Target, a phosphoribosyltransferase domain-containing protein: MLNDFFNLIFPKLCCACNQALLKNEKIICTSCVVSLPKTNFHNDLENPVNKIFWGRVPIEMATSFYLFSKEGKVQHLLHQLKYKGIKEVGSVIGKLFGQDLKQSNYFIDIHYIIPVPLHKKKLKKRGYNQSEWIAKGLSEAMEIPINLDTLYRKVDSKTQTKKSRYKRWENVGEIFDVADDKLDNKSVLLVDDVLTTGATIEACAQVLIQHGCKVYVATIAYA

Starting design, a 65-residue minibinder: EISDEEYDERYEQLKEIMEEYEDKFGGELFSDIIFDDLLDQIEDLDDDSYDEFIADVEEFFERLQ

Predicted structure:
């Protein structure tokens, strides 16, 4: 009774369309779950997300869940996840995404889900890694464990000397590294929120591939 | 680890690139989410990796027809 009165004055809102949620809805309303702009790239080897990595890093398969558009529902969801502290947006969307990936003939035999590590300064400021929350939803739906401790972002990379014309691979090892051998020769799913250049995913993947990993990629949004 | 001055130079360069492409595409590219994602990548790169990253950024905007 008091909860019903409070909801009439301060309703819980859908993180996608900003309309009031029904009693049985949490985070995203049923209408938006159905209407959000899925790519279905997880069923297409020649999808544009996959093509970003061709010639750059040997990814097994890459996909994004939704098409991103300025001022669209996907932008609103990501804004809530990244800047408004509604980390459950990540796990709700991640679960929906993982249900689709579980049915794909191309996202198979994956041993671990690996959220892209957030820089420590950003983690402290934001309070959580949004990719970890997406990974939680994926892990629940796909029944694949998350590894949080092996792939990490290095804090201090300043010891690189003035030698001109270093290979890109040497700089990659200065940004990300692995703390143990737990992922050695495993198939892993790298997870991030938005795909832009692909550079961060490329850097993570190159380190993992150096340790024998087969790397799959999943992001929430394709810009 | 880059200096505060070098970070500011990289920040301004990235901002100028985005503004140039915004003029071409009428503002569809100016999501704070996209700019923030690109900014996450600039502070840990050495000069050669930063130059490669900028080329990647320009390629990304060229794809956004």
């Amino acid at each position: 009774m008091l909860n019903d009165f409070f909801n009439l004055i301060f309703p819980k809102l859908c993180c996608a369309c900003n309309q009031a949620l029904l009693k049985n809805e949490k985070i995203i309303c049923t209408s938006c779950v159905v209407s959000l702009p899925k790519t279905n790239f997880h069923n297409d080897l020649e999808n544009p997300v996959n093509k970003i990595f061709w010639g750059r890093v040997p990814i097994e398969m890459a996909t994004s869940f939704y098409l991103f558009s300025k001022e669209g529902k996907v932008q609103h969801l990501l804004h809530q996840l990244k800047y408004k502290g509604i980390k459950e947006v990540g796990s709700v969307i991640g679960k929906l995404f993982g249900q689709d990936l579980k049915q794909s003939n191309y996202f198979i035999d994956i041993h671990y889900i690996i959220p892209v590590p957030l820089h420590k300064k950003k983690l402290k400021k934001r309070g959580y890694n949004q990719s970890e929350w997406i990974a939680k939803g994926l892990s629940e739906a796909m029944e694949i464990p998350i590894n949080l401790d092996t792939l990490y972002r290095k804090v201090d990379s300043k010891t690189q000397t003035k030698k001109s014309r270093y290979k890109r691979w040497e700089n990659v090892g200065e940004i990300f590294d692995v703390a143990d051998d737990k992922l050695d020769n495993k198939s892993v799913l790298l997870v991030d929120d938005v795909l832009t250049t692909g550079a961060t995913i490329e850097a993570c993947a190159q380190v993992l591939i150096q340790h024998g990993c087969k790397v799959y990629v999943a992001t929430i949004a394709y810009a | 680890e880059i200096s505060d001055e070098e970070y500011d130079e990289r920040y301004e360069q990235l901002k100028e690139i985005m503004e140039e492409y915004e003029d071409k595409f009428g503002g569809e590219l100016f999501s704070d989410i996209i700019f923030d994602d690109l900014l996450d990548q600039i502070e840990d790169l050495d000069d050669d990796s930063y130059d490669e990253f900028i080329a990647d950024v320009e390629e990304f905007f060229e794809r956004l027809q």

The target's site has a basic patch (K82, K121, K122, R126, R153), a partly nonpolar surface around F68, L78, H79 and Y83, and a stretch from V194 to T200. The binder faces it mainly with its second and third helices. All structures and effects here come from computation, with no experiment behind them.

## Variant 1

Problem: What does I33→Q + D36→I + F60→N do to the binder?

Solution: Predicted affinity decreases sharply, and no reliable complex emerges. Binder I33 had packed against target F68 and L78, and binder F60 against target T196, T197 and A223. Binder D36 had paired with target K82, K122 and R126. Losing either the nonpolar packing or the charge pairing could explain the result.

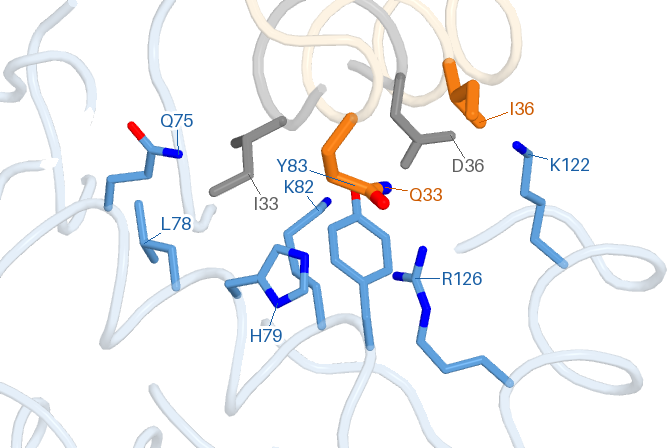
I33→Q + D36→I, laid onto the earlier pose near target L78, K82 and R126, with old side chains gray, new ones orange and target residues blue. Here and below, any dashes link polar atoms that lie close in one sampled model; only those that persist from model to model count as bonds in the text.

## Variant 2

Problem: How does E28→D + D36→L fare?

Solution: The decrease in predicted affinity is large, with the placement again uncertain. Binder E28 had no lasting contact, so suspicion falls on D36: leucine cannot replace its salt bridges or its hydrogen bond to target Y83.

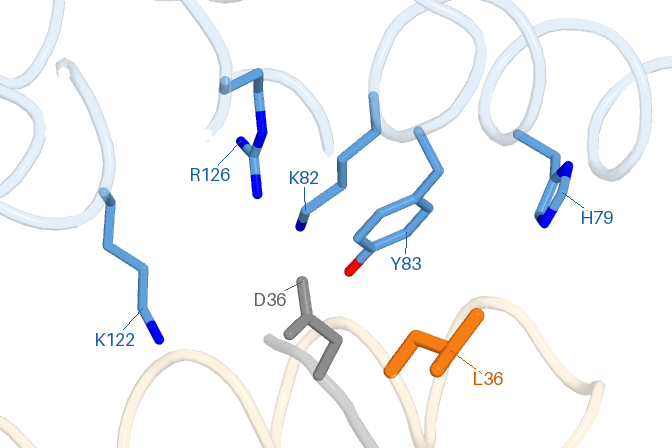
D36→L near target K82, Y83, K122 and R126.

## Variant 3

Problem: What follows from S31→W + E52→W?

Solution: Predicted affinity holds about level. Binder position 31 leaves target F68, while position 52 trades a salt bridge with target R168 for packing on K167. Either the old contacts matter little or the changes offset each other.

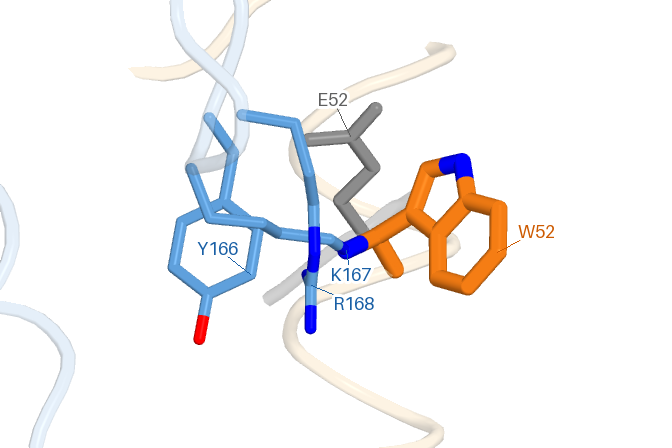
E52→W near target Y166, K167 and R168.

## Variant 4

Problem: What is the effect of E28→Y + D32→W + D44→F?

Solution: Predicted affinity decreases steeply, and the binder has no dependable placement. Binder D32 had hydrogen-bonded to target H79, and binder D44 had paired with target R153. Bulky, uncharged rings probably suit these polar partners poorly.

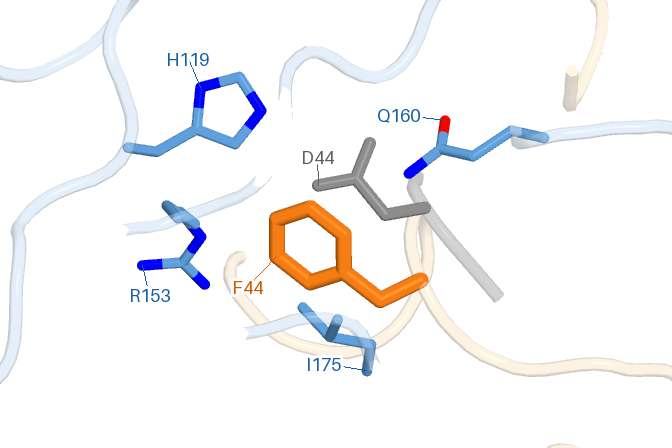
D44→F near target H119, R153 and I175.

## Variant 5

Problem: Where does E1→D + E52→D + F60→D lead?

Solution: It brings a large decrease in predicted affinity and no trustworthy structure. Binder positions 1 and 52 only shorten their acids. Position 60, however, swaps a ring that packed on target T196, T197 and A223 for a charge that is costly to bury, making it the likeliest cause.

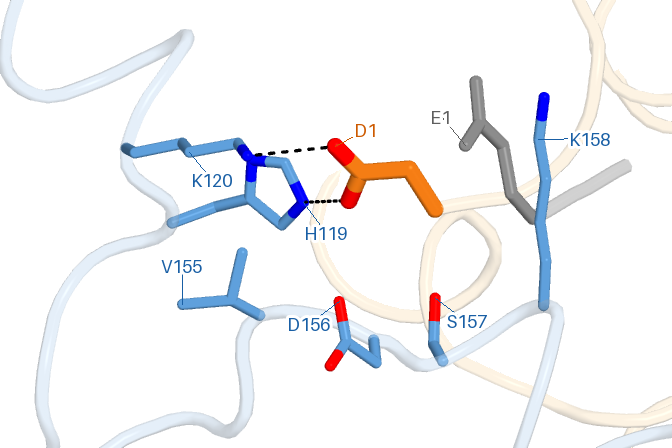
E1→D near target K120, D156 and K158.

## Variant 6

Problem: How does the binder respond to S31→Y + Q41→H + S49→N + F53→I?

Solution: Predicted affinity decreases. Binder H41 packs on target T197 and A199 but lacks glutamine's hydrogen bond to T200, and the smaller binder I53 only grazes A199. Binder Y31 leaves target F68, and binder N49 bonds to target E174 instead of N171. The new contacts apparently fail to repay the losses.

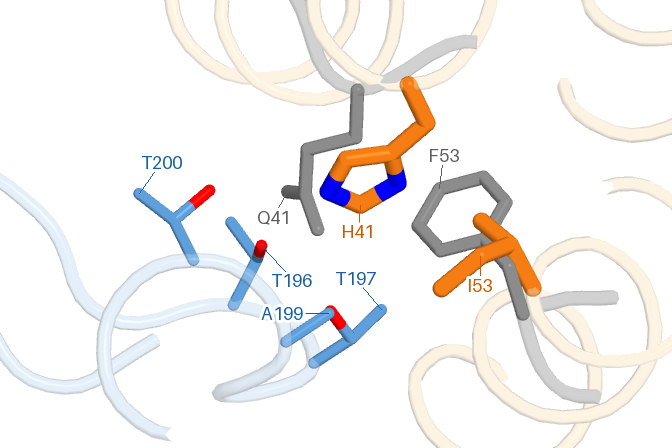
Q41→H + F53→I near target T197, A199 and T200.

## Variant 7

Problem: What comes of E1→M + L14→I?

Solution: Predicted affinity increases, and this becomes the working design. Binder E1 sat near target D156, so neutral methionine plausibly relieves repulsion. Position 14 makes no lasting target contact either way, though an indirect effect is possible. Binder F30 also gains packing on target S69 and K70.

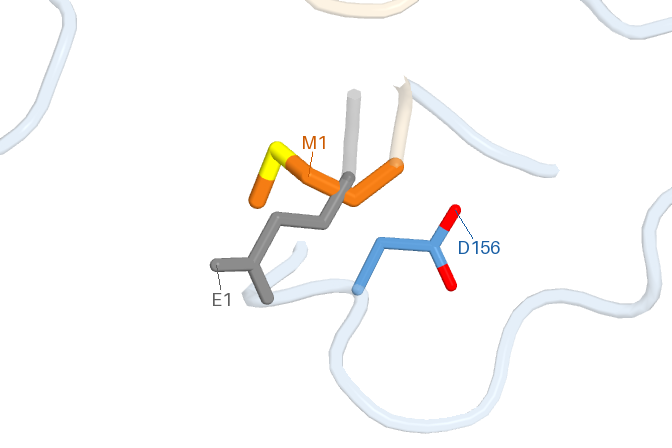
E1→M beside target D156.

## Variant 8

Problem: How does D40→Q + Q41→N + S49→I + V57→Q compare with the working design?

Solution: Predicted affinity decreases greatly, leaving the complex ill defined. Binder D40 had formed a salt bridge with target K122, which glutamine cannot do. Binder S49 had rested on target W169, while positions 41 and 57 made only glancing contacts. The missing charge is a reasonable suspect.

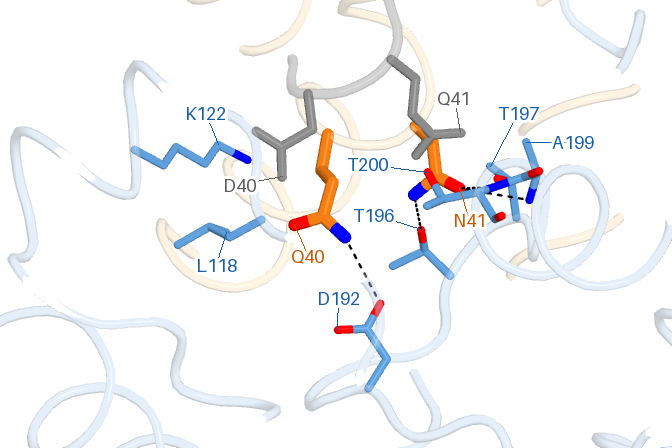
Q41→N + D40→Q near target K122, T197 and T200.

## Variant 9

Problem: What happens with D40→N + E52→F + R63→A?

Solution: A steep decrease in predicted affinity follows, without a credible pose. Binder position 40 again loses the charge that paired with target K122, and alanine cannot make binder R63's hydrogen bond to the target T196 backbone. Position 52 already tolerated an aromatic ring in variant 3, which points toward the other mutations.

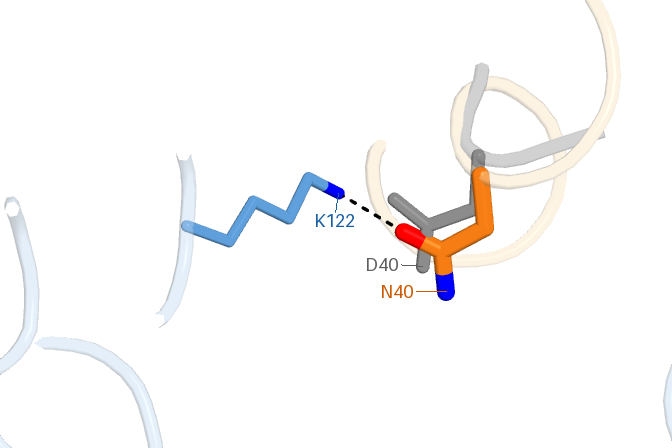
D40→N beside target K122.

## Variant 10

Problem: What does L29→F + L45→Q + D48→I + V57→N change?

Solution: Predicted affinity decreases, and the binder shifts position. Binder L29's packing on target Q75, H76 and H79 disappears, as does binder L45's on target W169. Binder I48 has no lasting contact. New polar contacts, including binder N57's hydrogen bond to target R168, seem insufficient compensation.

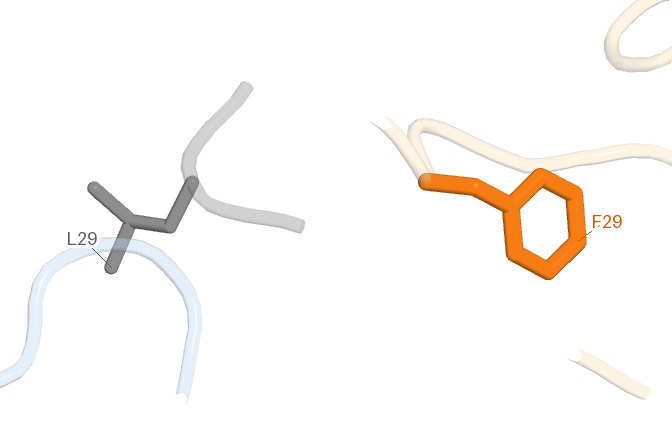
L29→F, with the old binder laid onto the new pose and no target residue close enough to draw.

## Variant 11

Problem: What results from E28→D + Q41→E + D56→L?

Solution: Predicted affinity increases, so all three mutations enter the working design. Binder E41 forms a salt bridge with target R153 and a hydrogen bond to T200. Binder L56 gives up aspartate's salt bridges with target R56 and R168, and packs on R56, W169 and T197. Arginine's hydrocarbon stem can accommodate a nonpolar neighbor.

Binder D28 only brushes target K70. Its presence here strengthens the suspicion that D36→L caused the loss in variant 2.

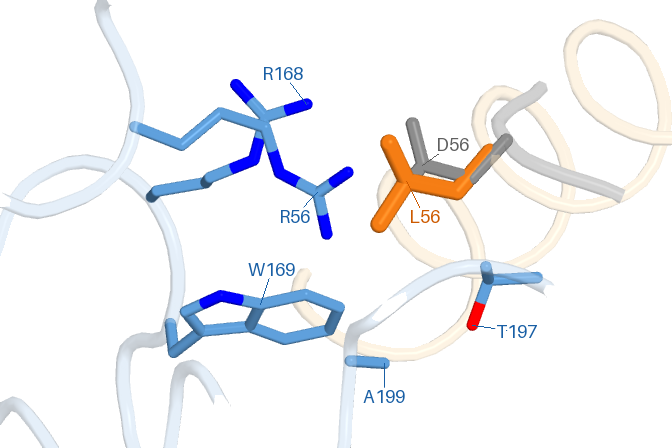
D56→L near target R56, R168, W169 and T197.

## Variant 12

Problem: What difference does S31→D + D32→E + D37→N + F53→Y make?

Solution: An increase in predicted affinity makes this the working design. Binder N37 keeps the hydrogen bond to target T196 while shedding a negative charge near target D193. The longer binder E32 reaches target H79 and packs on Y83. Binder D31 hydrogen-bonds to target Q75, and binder Y53 lies against target T197 and A199. Each may contribute.

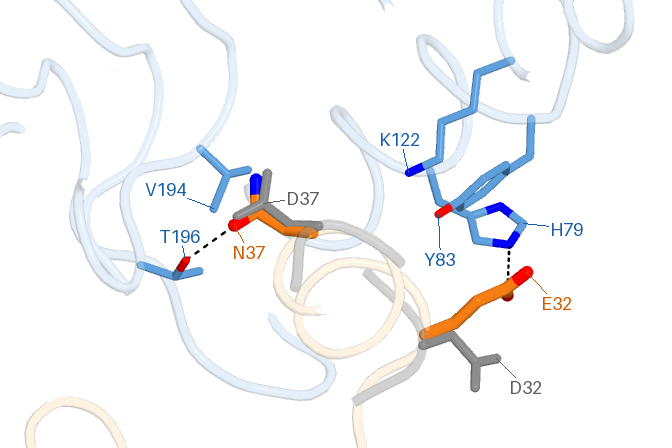
D37→N + D32→E near target H79, Y83 and T196.

## Variant 13

Problem: How does Q13→H + Y53→F + L56→D + E59→A perform?

Solution: Predicted affinity decreases sharply. Binder D56 regains its salt bridge with target R56 but sits near the like charge of target E202, and binder F53 lacks tyrosine's packing on target T197. Positions 13 and 59 make no lasting target contact, so the two reversions are the likelier causes.

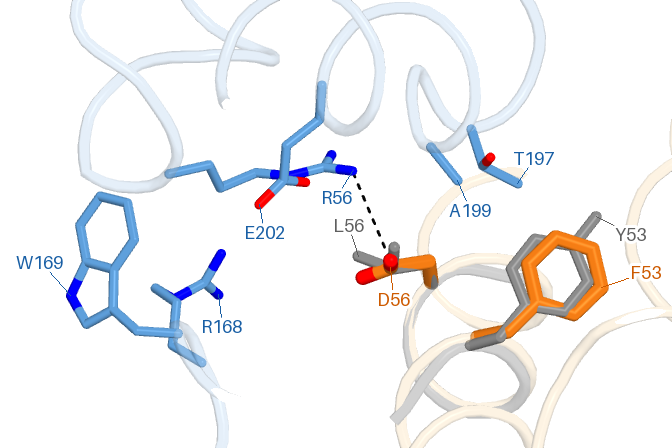
L56→D + Y53→F near target R56, T197, A199 and E202.

## Variant 14

Problem: What is the outcome of F30→P + E43→M?

Solution: There is a large decrease in predicted affinity. Binder M43 packs on target H119, losing glutamate's hydrogen bond to it and the salt bridge with K121. Binder position 30 loses its backbone hydrogen bond to target K70; proline has no amide hydrogen and may also reshape the loop.

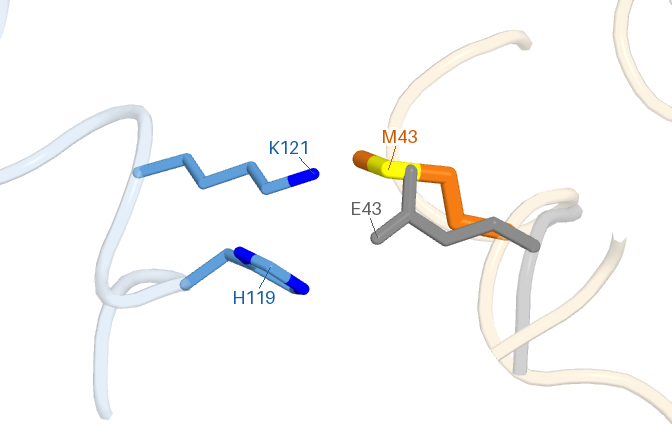
E43→M near target H119 and K121.

## Variant 15

Problem: What does I33→L + E52→Y do?

Solution: Predicted affinity decreases. Binder L33 still packs on target F68, L78 and K82 but loses Q75, H79 and Y83, suggesting that isoleucine's branching fits better. Binder Y52 gains packing on target R168 and W169, while binder R63 loses contacts with target Y222 and A223.

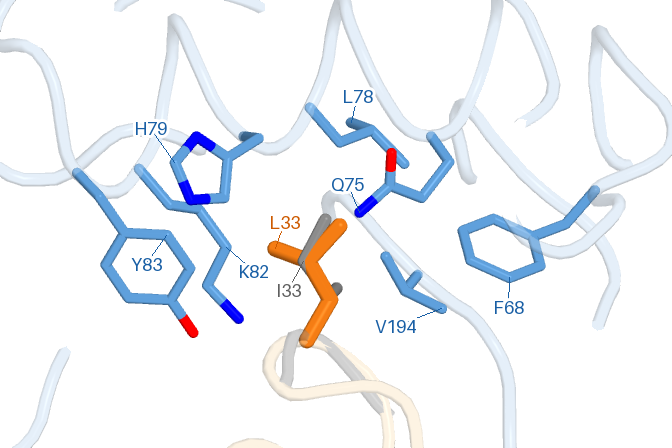
I33→L near target F68, L78, H79, K82 and Y83.

## Variant 16

Problem: What follows from D28→E + I34→E + L45→H + E52→K?

Solution: The result is a decrease in predicted affinity. In the working design, binder D28 now forms a salt bridge with target K70, which E28 scarcely reaches. Binder E34 places a charge against nonpolar target F68 and A223, binder H45 leaves target W169, and binder K52 has no lasting contact. Several losses may add up.

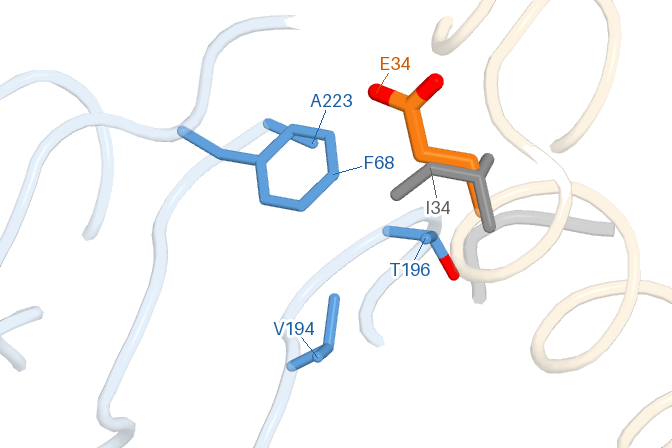
I34→E near target F68, T196 and A223.

## Variant 17

Problem: How does E6→K + E19→R + Q65→R fare?

Solution: Predicted affinity is essentially unchanged, and the working design stays. None of these binder positions keeps contact with the target before or after, which probably explains why the added positive charge matters so little.

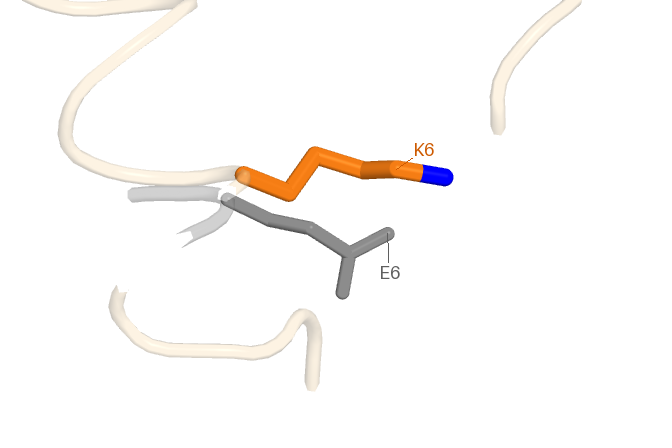
E6→K, with no target residue close enough to draw.

## What the target wants

The best design is variant 12, which also carries the mutations of variants 7 and 11: MISDEEYDERYEQIKEIMEEYEDKFGGDLFDEIIFDNLLDEIEDLDDDSYDEYIALVEEFFERLQ

Its predicted affinity is far above that of the starting design, and its interface is modelled with confidence.

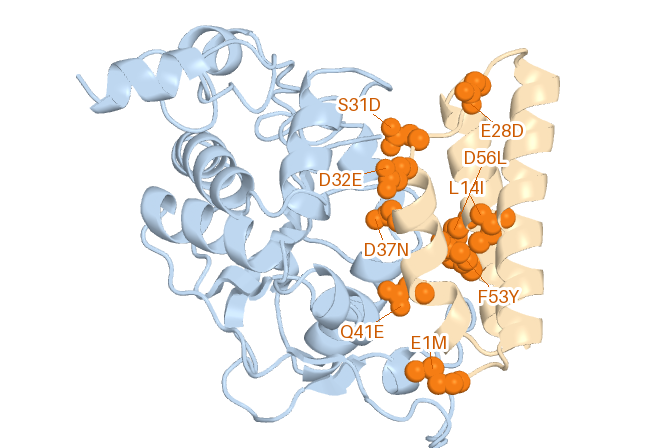
The final complex, with the target pale blue, the binder pale orange and side chains that differ from the start as orange spheres.

Because mutations came in groups, preferences at single positions are inferences. The predictions favor acids facing the target's basic residues: binder D36 and D40 at target K122, with D36 also reaching R126, binder E41 at target R153, binder E43 at target K121, and binder D28 at target K70.

They also favor close packing by binder I33 and I34 around target F68, binder L45 on target W169, and binder Y53, L56 and F60 along target T196 to A199. Hydrogen bonds from binder D31, E32, N37 and R63 complete the interface.

The predictions argue against neutralizing binder D36, D40 or E43, putting acids at positions 34, 56 or 60, or placing proline at 30. Near target D156 and D193, they lean toward uncharged side chains, such as binder M1 and N37.